Target, a bacterial thioesterase domain-containing protein: MNDQQHFMRLERMYLSAPYNQQLYHNNTIKVTREQAIITTEVMEKHFHGAGAMHGSVYFKLLDDAAFFAVNSIIKDYMVYTVSFNVNLLRPVGTGIIKSVGMVKHQARNRLVAEANLYDQEGKLAACGTGNFMRSPLKLGEMPEYTRELSDEG

Starting antibody Fv: VH: QVQLVQSGAEVKKPGASVKVSCKASGYTFTRSYMNWVRQAPRQGLEWMGMITLQSGSTRYAQKFKDRVTMTRDTSTSTVYMELSSLRSEDTAVYYCARQVVSRTTSQYKEYWGQGTLVTVSS VL: DIVMTQTPLSLSVTPGQPASISCRSSESDPELRLLSDRYWYLHKPGQPPQLLIYLDSNRASGVPDRFSGSGSGTDFTLKISRVEAEDVGVYYCMQKLFSLQTFGGGTKVEIK

Structure prediction before any mutation:
């Protein structure tokens, strides 16, 4: 499987996951070698009681971008997030936001990636660093990864 | 099926305002935002702005920021674009457009209204 | 503030031959370039614009595989491997930065 097919299958797996389809809207993902860029729409349902984006949504978007950046270079297995440090820098309201994940270090048993989250005006709203490992879960056995990509008819 | 149906053609005098409507149907599964794009005669496509259907948040192109207002009515699934202080240069076809991710293929699809001709004649 | 420059302005192609359209963004900030996405549209006479390519290289639903998009940095390209009669129209590139969209000036493609 070439890199381009691998990236497209990862993107499909992200976009088709029930968590992403049911709880988030206007999602996009672009995977390239060692990088992933994710967009989503923040809505009031994503708010904590004080009326801004909940901290869990920051983690979700940072972790997903870093995760898919790492899996861009791992073609046989899904990876796990082992740990992830998050720095919350500014509150986020409703609108379209982006996270960018980038691989920083690759070793046999440990991968490190960073991610940045940008608000609707392109200002840095959060950043983080995660540690990842290969999991025993084979990509070739994941239906959403292995399903043939086709045009809607 | 997703359909975007726009209001009919309008003729306006310079200095007037126009309000174009865009009614969405068949699209109840995902929340999205609506873009407005225009094309003047013998010119290219020009983005005017967007509005989110859920929150009503707007972003406008700098060129139109002082003259454009976008609103929505969630009860009728209709968005509106109002352009004030019309000039002859505002003669154009105005389109609404919405992006959707297909649930079956996870690919993007974009739906466009049929266009609304607005003619500003002096 | 950004400008999207398309070349050529027009293109006459023999059916079955390849075509290539280039687009350059004036965005100078490397971070804003990273955060930007690129799109290609076809506008046929009497029809609304049609999305062909999104996020630089992905074909929209229903778009034939003879269309491909590529690019990096400020330069990106739409290729049609074999032009067919139905491909006639004006092609636009667009750069999207969050919700903000900037279209190129357009490239008219005709059959020779």
């Amino acid at each position: 499987m070439n890199d381009q097919q691998h990236f497209m299958r990862l993107e499909r797996m992200y976009l088709s996951a029930p968590y992403n389809q049911q709880l988030y809207h206007n999602n996009t993902i672009k995977v390239t070698r060692e990088q992933a860029i994710i967009t989503t729409e923040v809505m009031e349902k994503h708010f904590h009681g004080a009326g801004a984006m909940h901290g869990s949504v920051y983690f979700k978007l940072l972790d997903d971008a870093a995760f898919f950046a790492v899996n861009s270079i791992i073609k046989d297995y899904m990876v796990y997030t082992v740990s992830f440090n998050v720095n919350l820098l500014r509150p986020v309201g409703t609108g379209i936001i982006k996270s960018v994940g980038m691989v920083k270090h690759q070793a046999r048993n440990r991968l490190v990636a960073e991610a940045n989250l940008y608000d609707q005006e392109g200002k840095l709203a959060a950043c983080g660093t995660g540690n990842f490992m290969r999991s025993p879960l084979k990509l070739g056995e994941m239906p959403e990864y292995t399903r043939e990509l086709s045009d809607e008819g | 099926q997703v359909q975007l149906v726009q209001s009919g053609a309008e003729v306006k005098k310079p200095g007037a305002s126009v309000k174009v409507s865009c009614k969405a149907s068949g699209y109840t599964f995902t929340r999205s935002y609506m873009n407005w794009v225009r094309q003047a005669p013998r010119q290219g496509l020009e983005w005017m702005g967007m509005i989110t259907l859920q929150s009503g948040s707007t972003r406008y192109a700098q060129k139109f920021k002082d003259r454009v207002t976008m609103t929505r009515d969630t009860s009728t699934s209709t968005v509106y674009m109002e352009l004030s202080s019309l000039r002859s240069e505002d003669t154009a076809v105005y389109y609404c457009a919405r992006q959707v991710v297909s649930r079956t293929t996870s690919q993007y699809k974009e739906y466009w209204g049929q266009g609304t001709l607005v003619t500003v004649s002096s | 503030d950004i400008v999207m420059t398309q070349t050529p302005l027009s293109l006459s192609v023999t059916p079955g031959q390849p075509a290539s359209i280039s687009c350059r963004s004036s965005e100078s900030d490397p971070e804003l370039r990273l955060l930007s996405d690129r799109y290609w549209y076809l506008h046929k006479p009497g029809q609304p614009p049609q999305l062909l390519i999104y996020l630089d290289s992905n074909r929209a639903s229903g778009v034939p595989d003879r269309f491909s998009g590529s690019g990096s940095g400020t330069d990106f390209t739409l290729k049609i491997s074999r032009v067919e009669a139905e491909d006639v129209g004006v092609y636009y590139c667009m750069q999207k930065l969050f919700s903000l969209q900037t279209f190129g000036g357009g490239t008219k493609v005709e059959i020779k």

The site runs across target strands bearing Thr28, Ile96, Lys98 and Tyr118 and onto the neighbouring loops. In the starting design, the heavy chain (HC) lays HC Tyr33 against Asn26 and Ile96, and HC Gln54 against Met43. The light chain (LC) covers Lys98 and Tyr118, with a salt bridge from LC Asp37 to the lysine. Antibody residues always carry HC or LC here, and unprefixed residues belong to the target. Numbering is sequential along each chain. All structures and outcomes described are computed predictions, and none has been measured experimentally. Each mutant is built on and compared with the template, the best design up to that point.

HC S32G is predicted to bind more tightly than the starting design and becomes the template. In CDR-H1, HC Ser32 only grazes Asn26, whereas the glycine hydrogen-bonds to it through the backbone. The pose shifts, and CDR-H3 gains hydrogen bonds from the HC Arg103 backbone to Gln21 and from HC Ser106 to Glu11. Removing the side chain probably lets the main chain settle closer to the target loop.

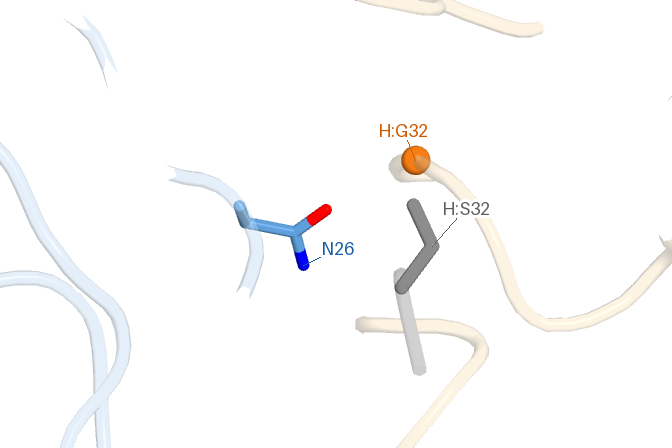
HC S32G beside Asn26, with the old side chain in gray, the new residue in orange and the target in blue. These views use one predicted model apiece and draw its polar contacts as dashes; the description keeps to bonds found in a majority of the models.

With HC R103L, predicted binding is weaker, and the template is kept. The backbone hydrogen bond from HC Arg103 to Gln21 disappears, and the leucine makes only glancing contact with Leu15 and Gln21. Although that bond belongs to the main chain, a branched, nonpolar side chain may seat CDR-H3 less well against this helical part of the target.

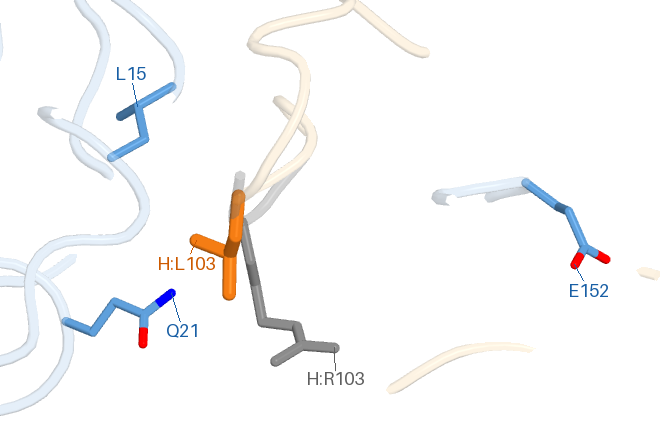
HC R103L with target Leu15, Gln21 and Glu152.

HC G32L + HC S106F + LC F98D is expected to be a much weaker binder and is set aside. It cannot be placed reliably on the target, so its contacts are unknown. In the template, HC Gly32 bonds to Asn26, HC Ser106 bonds to Glu11 and the Ile29 backbone, and LC Phe98 of CDR-L3 rests against Lys98, Tyr118 and Gly122. Bulk at the two small residues or charge in place of the ring could each be responsible.

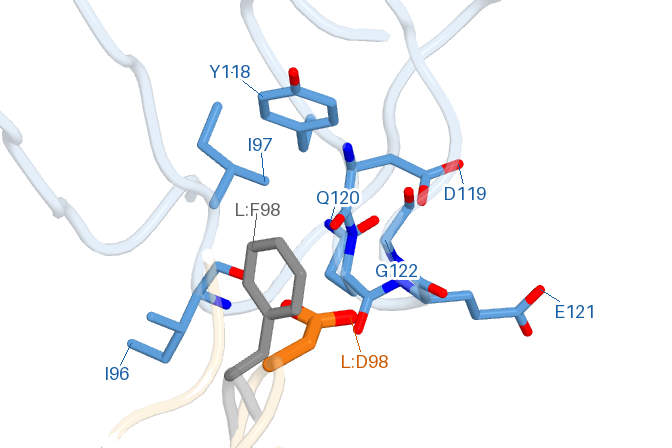
LC F98D, laid onto the template's pose, among target Ile96, Ile97 and Tyr118 to Gly122.

LC F98Y alone is predicted to bind far more weakly, so the phenylalanine stays. No dependable pose is obtained, although the only addition is a hydroxyl on the ring that meets Lys98, Tyr118 and Gly122. A likely explanation is that this spot offers the hydroxyl neither room nor a hydrogen-bonding partner to make up for the water it must shed.

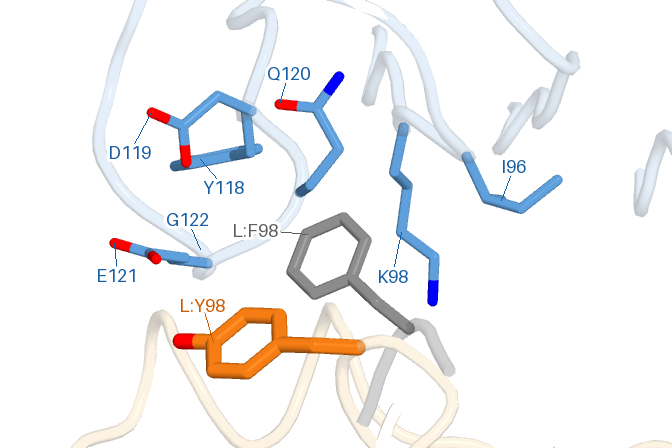
LC F98Y with target Ile96, Lys98 and Tyr118 to Gly122.

For HC S55I, predicted binding is much weaker, and the replacement is dropped. HC Ser55 in CDR-H2 hydrogen-bonds to Glu41 and lies against Met43. Isoleucine has no hydroxyl to offer the carboxylate and instead contacts Glu44 and Thr94 in a shifted pose. HC Thr52 also loses its hold on Glu41, and HC Gly32 its bond to Asn26. New contacts from HC Arg31 to His25 and from HC Tyr108 to Thr28 apparently do not compensate for the disrupted polar network.

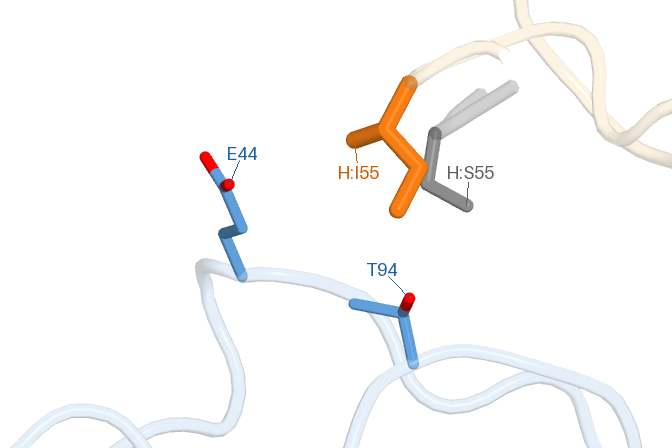
HC S55I near target Glu44 and Thr94, with the template laid onto the new pose.

The mutant HC T52Y + LC E31Y + LC L32S is predicted to bind much more weakly and is not carried forward. Its placement on the target is uncertain. Before the change, HC Thr52 hydrogen-bonds to Glu41 while touching Ile96, LC Glu31 leans on Tyr118, and LC Leu32 has no lasting contact. A tyrosine may be too large for the space between Glu41 and Ile96, but the LC replacements could also contribute.

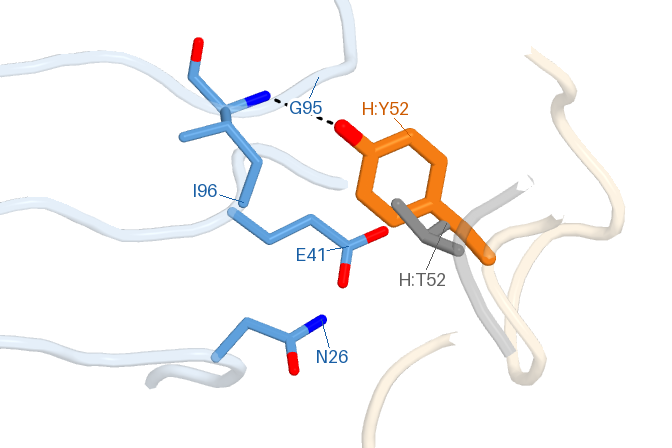
HC T52Y with target Asn26, Glu41, Gly95 and Ile96.

LC L97F is expected to be a stronger binder and takes over as the template. LC Leu97 makes no consistent contact, while the larger phenylalanine reaches Gly122. A glycine leaves its backbone exposed, which plausibly suits a flat aromatic ring. Elsewhere, HC Arg59 gains a salt bridge with Glu121 and LC Leu34 comes to rest on Ile37, so the benefit may extend beyond the ring itself.

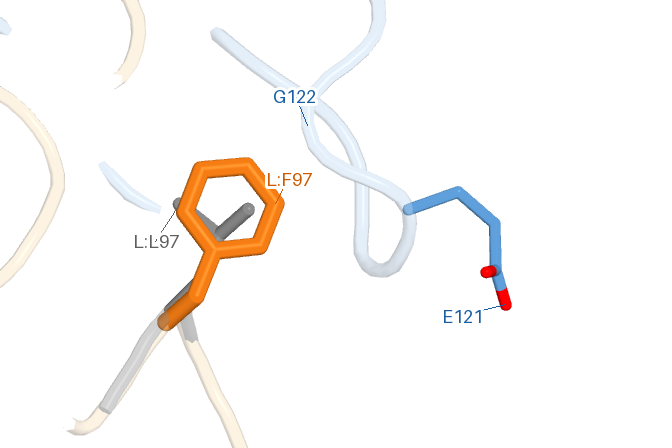
LC L97F beside target Glu121 and Gly122.

Predicted binding of HC T104V + LC F98K is far weaker, leaving the template unchanged. The mutant has no trustworthy pose. HC Thr104 only skims the target, around Arg12, Gln21 and Glu152 among others, whereas LC Phe98 is nestled against Ile97, Lys98, Tyr118, Gln120 and Gly122. The lysine is the likelier cause, since it would bring a positive charge into this packed spot next to target Lys98, though the valine is not tested separately.

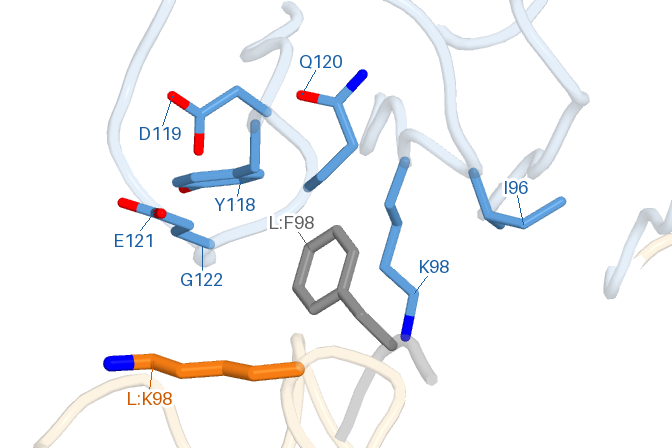
LC F98K with target Ile96, Lys98 and Tyr118 to Gly122.

HC S57T + LC L32R is predicted to bind more tightly, and both replacements enter the template. HC Ser57 sits loosely near Glu41, Thr94 and Gly95. Threonine keeps the hydroxyl and adds a methyl group, and it both hydrogen-bonds to and packs against Thr94. LC Arg32 just reaches Glu121, where the leucine had no stable partner, while HC Arg59 loses its salt bridge to that glutamate. The closer fit at Thr94 is a plausible source of the gain, but the two effects cannot be separated.

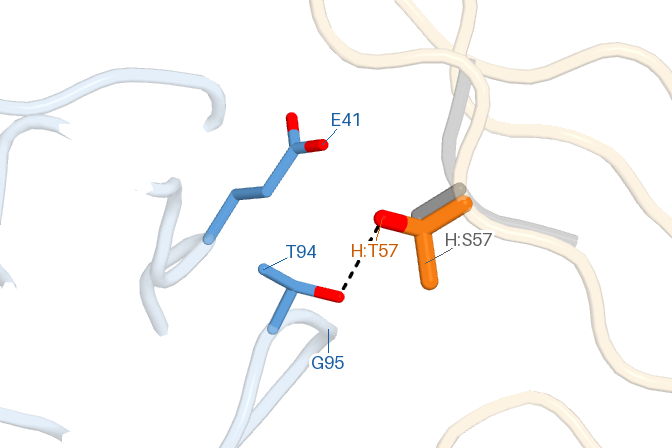
HC S57T with target Glu41, Thr94 and Gly95.

LC E31L + LC L35Q + LC F98Y is expected to be a far weaker binder and is discarded. No reliable pose emerges. All three original residues touch Tyr118, with LC Glu31 also hydrogen-bonding to it, and LC Leu35 holds Lys98 through packing and a backbone hydrogen bond. Because LC F98Y is very damaging by itself in an earlier template, this result says little about the other two replacements.

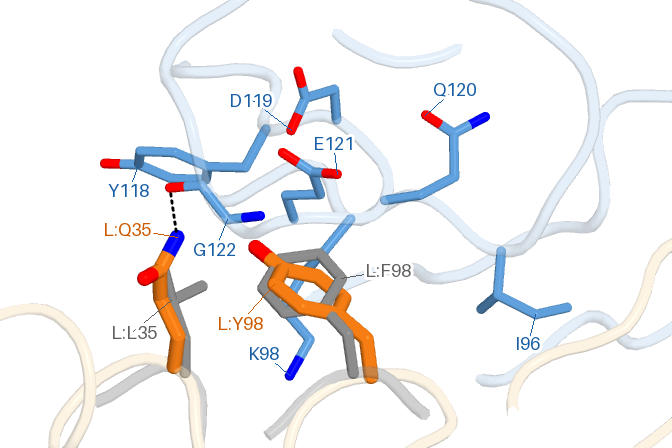
LC F98Y + LC L35Q with target Ile96, Lys98 and Tyr118 to Gly122.

With HC Q107T + LC F98I, predicted binding is about the same, and the template is retained. HC Gln107 lies against Asp151, and the threonine hydrogen-bonds to it instead. LC Ile98 gives up the ring's broad contact, including Lys98, Tyr118 and Gly122, and settles on Ile96. Set beside the aspartate, tyrosine and lysine mutants, this suggests that being nonpolar matters more here than being aromatic, although the new bond to Asp151 could mask a loss.

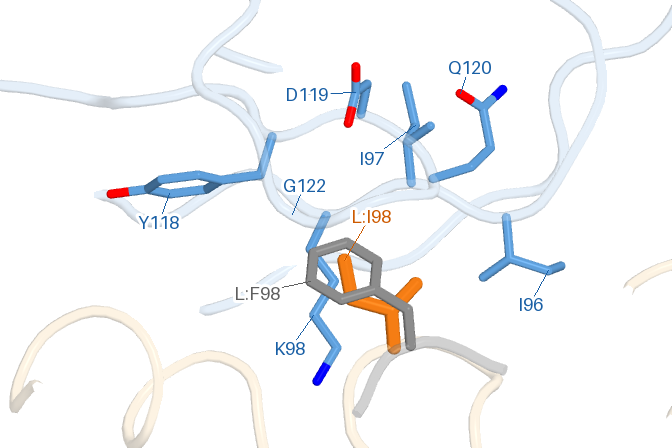
LC F98I with target residues including Ile96, Lys98, Tyr118 and Gly122.

For HC T52S + LC E31V + LC D37E, predicted binding is stronger, and all three replacements are carried forward. HC Ser52 keeps the hydrogen bond to Glu41 without the threonine's packing. LC Val31 still rests on Tyr118 but cannot hydrogen-bond to it, and LC Glu37 preserves the salt bridge to Lys98 with a longer side chain. HC Met50 and LC Phe98 now contact Ile96, and HC Arg59 regains its salt bridge to Glu121, while HC Thr57 loses its bond to Thr94. The gain may come from this general resettling and cannot be assigned to any one replacement.

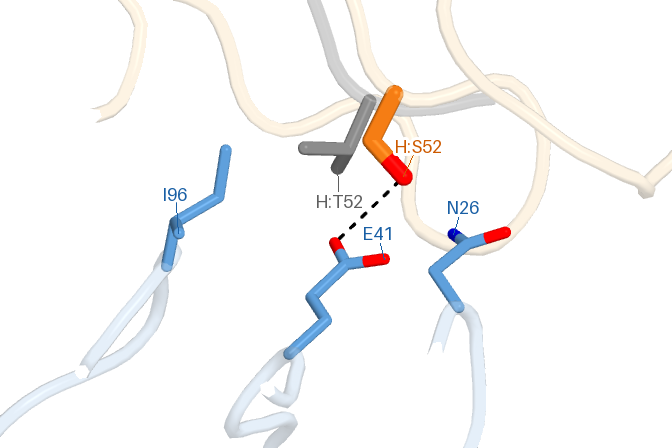
HC T52S with target Asn26, Glu41 and Ile96.

HC R103K + HC Q107E is predicted to bind about as tightly as the template and is not adopted. HC Lys103 keeps the backbone bond to Gln21 and exchanges the arginine's side-chain hydrogen bond for packing. Unlike leucine, a long, flexible, basic residue thus seems to support this contact. HC Glu107 no longer engages Asp151, perhaps through charge repulsion, and HC Met50 leaves Ile96, with no evident net cost.

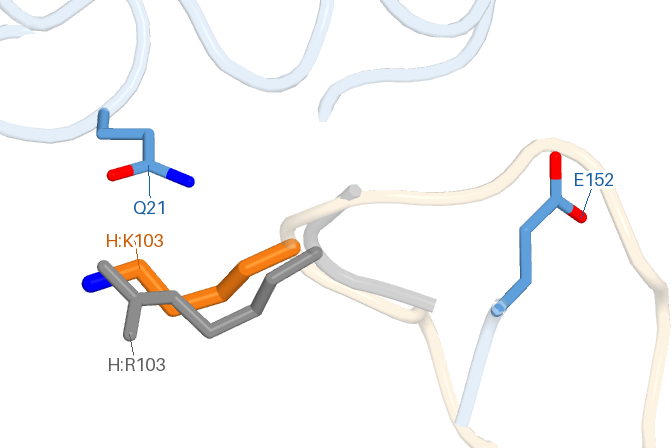
HC R103K with target Gln21 and Glu152.

HC Q107K leaves predicted binding essentially unchanged, so the glutamine remains. Its contact with Asp151 gives way to a faint one between the lysine and Glu152. A positive charge might seem well matched to this acidic loop, but no salt bridge forms, possibly because the segment is mobile and exposed near the end of the target chain.

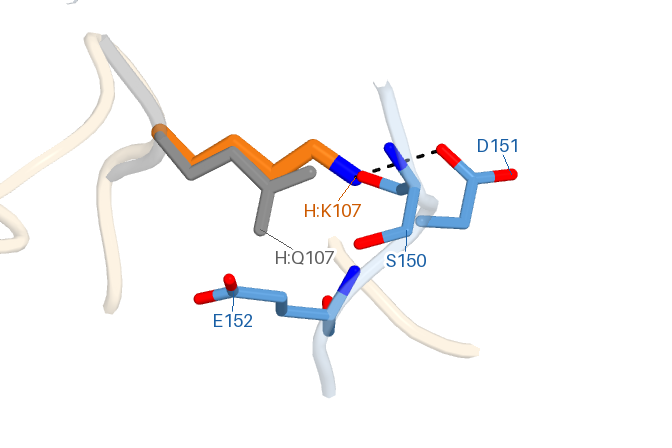
HC Q107K with target Ser150, Asp151 and Glu152.

HC T105L is expected to bind about as well as the template, which stays in place. HC Thr105 lightly brushes Leu15 and Ser150, whereas the leucine lies against Glu11 and Arg12 on a target helix. At the same time, the side-chain hydrogen bonds from HC Arg103 to Gln21 and from HC Ser106 to Glu11 are lost. The added packing and the lost polar contacts may roughly cancel.

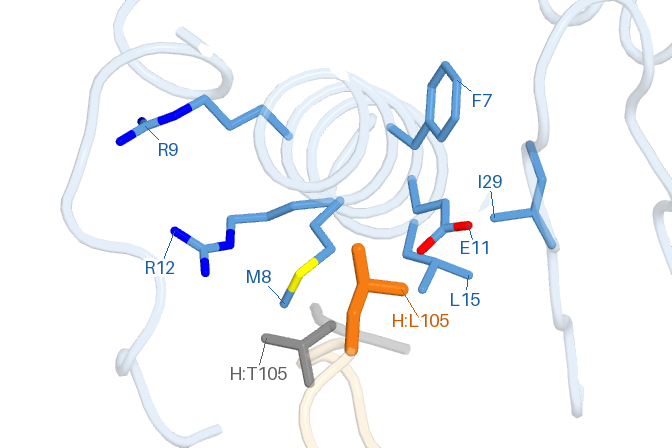
HC T105L with target residues including Glu11, Arg12, Leu15 and Ile29.

The best design of the series carries HC S32G + HC T52S + HC S57T + LC E31V + LC L32R + LC D37E + LC L97F. It is predicted to bind much more tightly than the starting design, and its interface is modelled with confidence.

Final Fv: VH: QVQLVQSGAEVKKPGASVKVSCKASGYTFTRGYMNWVRQAPRQGLEWMGMISLQSGTTRYAQKFKDRVTMTRDTSTSTVYMELSSLRSEDTAVYYCARQVVSRTTSQYKEYWGQGTLVTVSS VL: DIVMTQTPLSLSVTPGQPASISCRSSESDPVRRLLSERYWYLHKPGQPPQLLIYLDSNRASGVPDRFSGSGSGTDFTLKISRVEAEDVGVYYCMQKFFSLQTFGGGTKVEIK

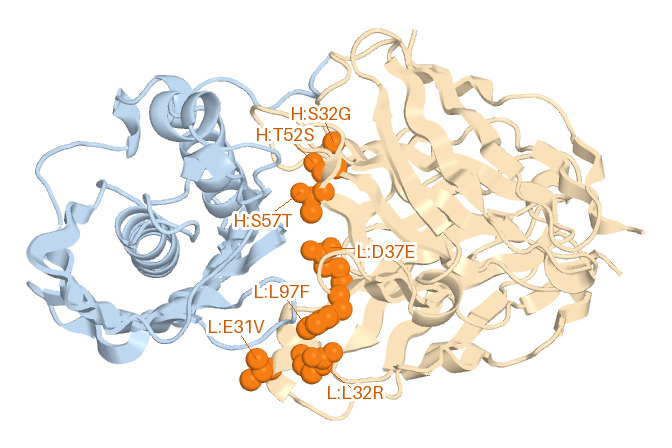
The final complex, with the target in pale blue, the antibody in pale orange and the side chains that differ from the start as orange spheres.

For this target, the predictions favor nonpolar LC side chains over the surface formed by Ile96, Lys98, Tyr118 and Gly122. LC Phe98 is central, with LC Phe97 on Gly122, LC Leu35 and LC Val31 on Tyr118, and an acidic residue at LC 37 pairing with Lys98. On the HC side they favor small residues that form close hydrogen bonds: glycine at HC 32 for Asn26, and compact hydroxyl side chains at HC 52 and HC 55 for Glu41. The favored design also has threonine at HC 57, arginine at HC 59 facing Glu121, a long basic residue at HC 103 beside Gln21, and serine at HC 106 for Glu11. HC 105 and HC 107 tolerate the replacements tried but gain nothing from them.

The predictions argue most directly against tyrosine at LC 98 and against branched hydrophobic residues at HC 55 and HC 103. Charge at LC 98 and bulk at HC 32, HC 52 or HC 106 also look best avoided, though that evidence comes only from combined replacements.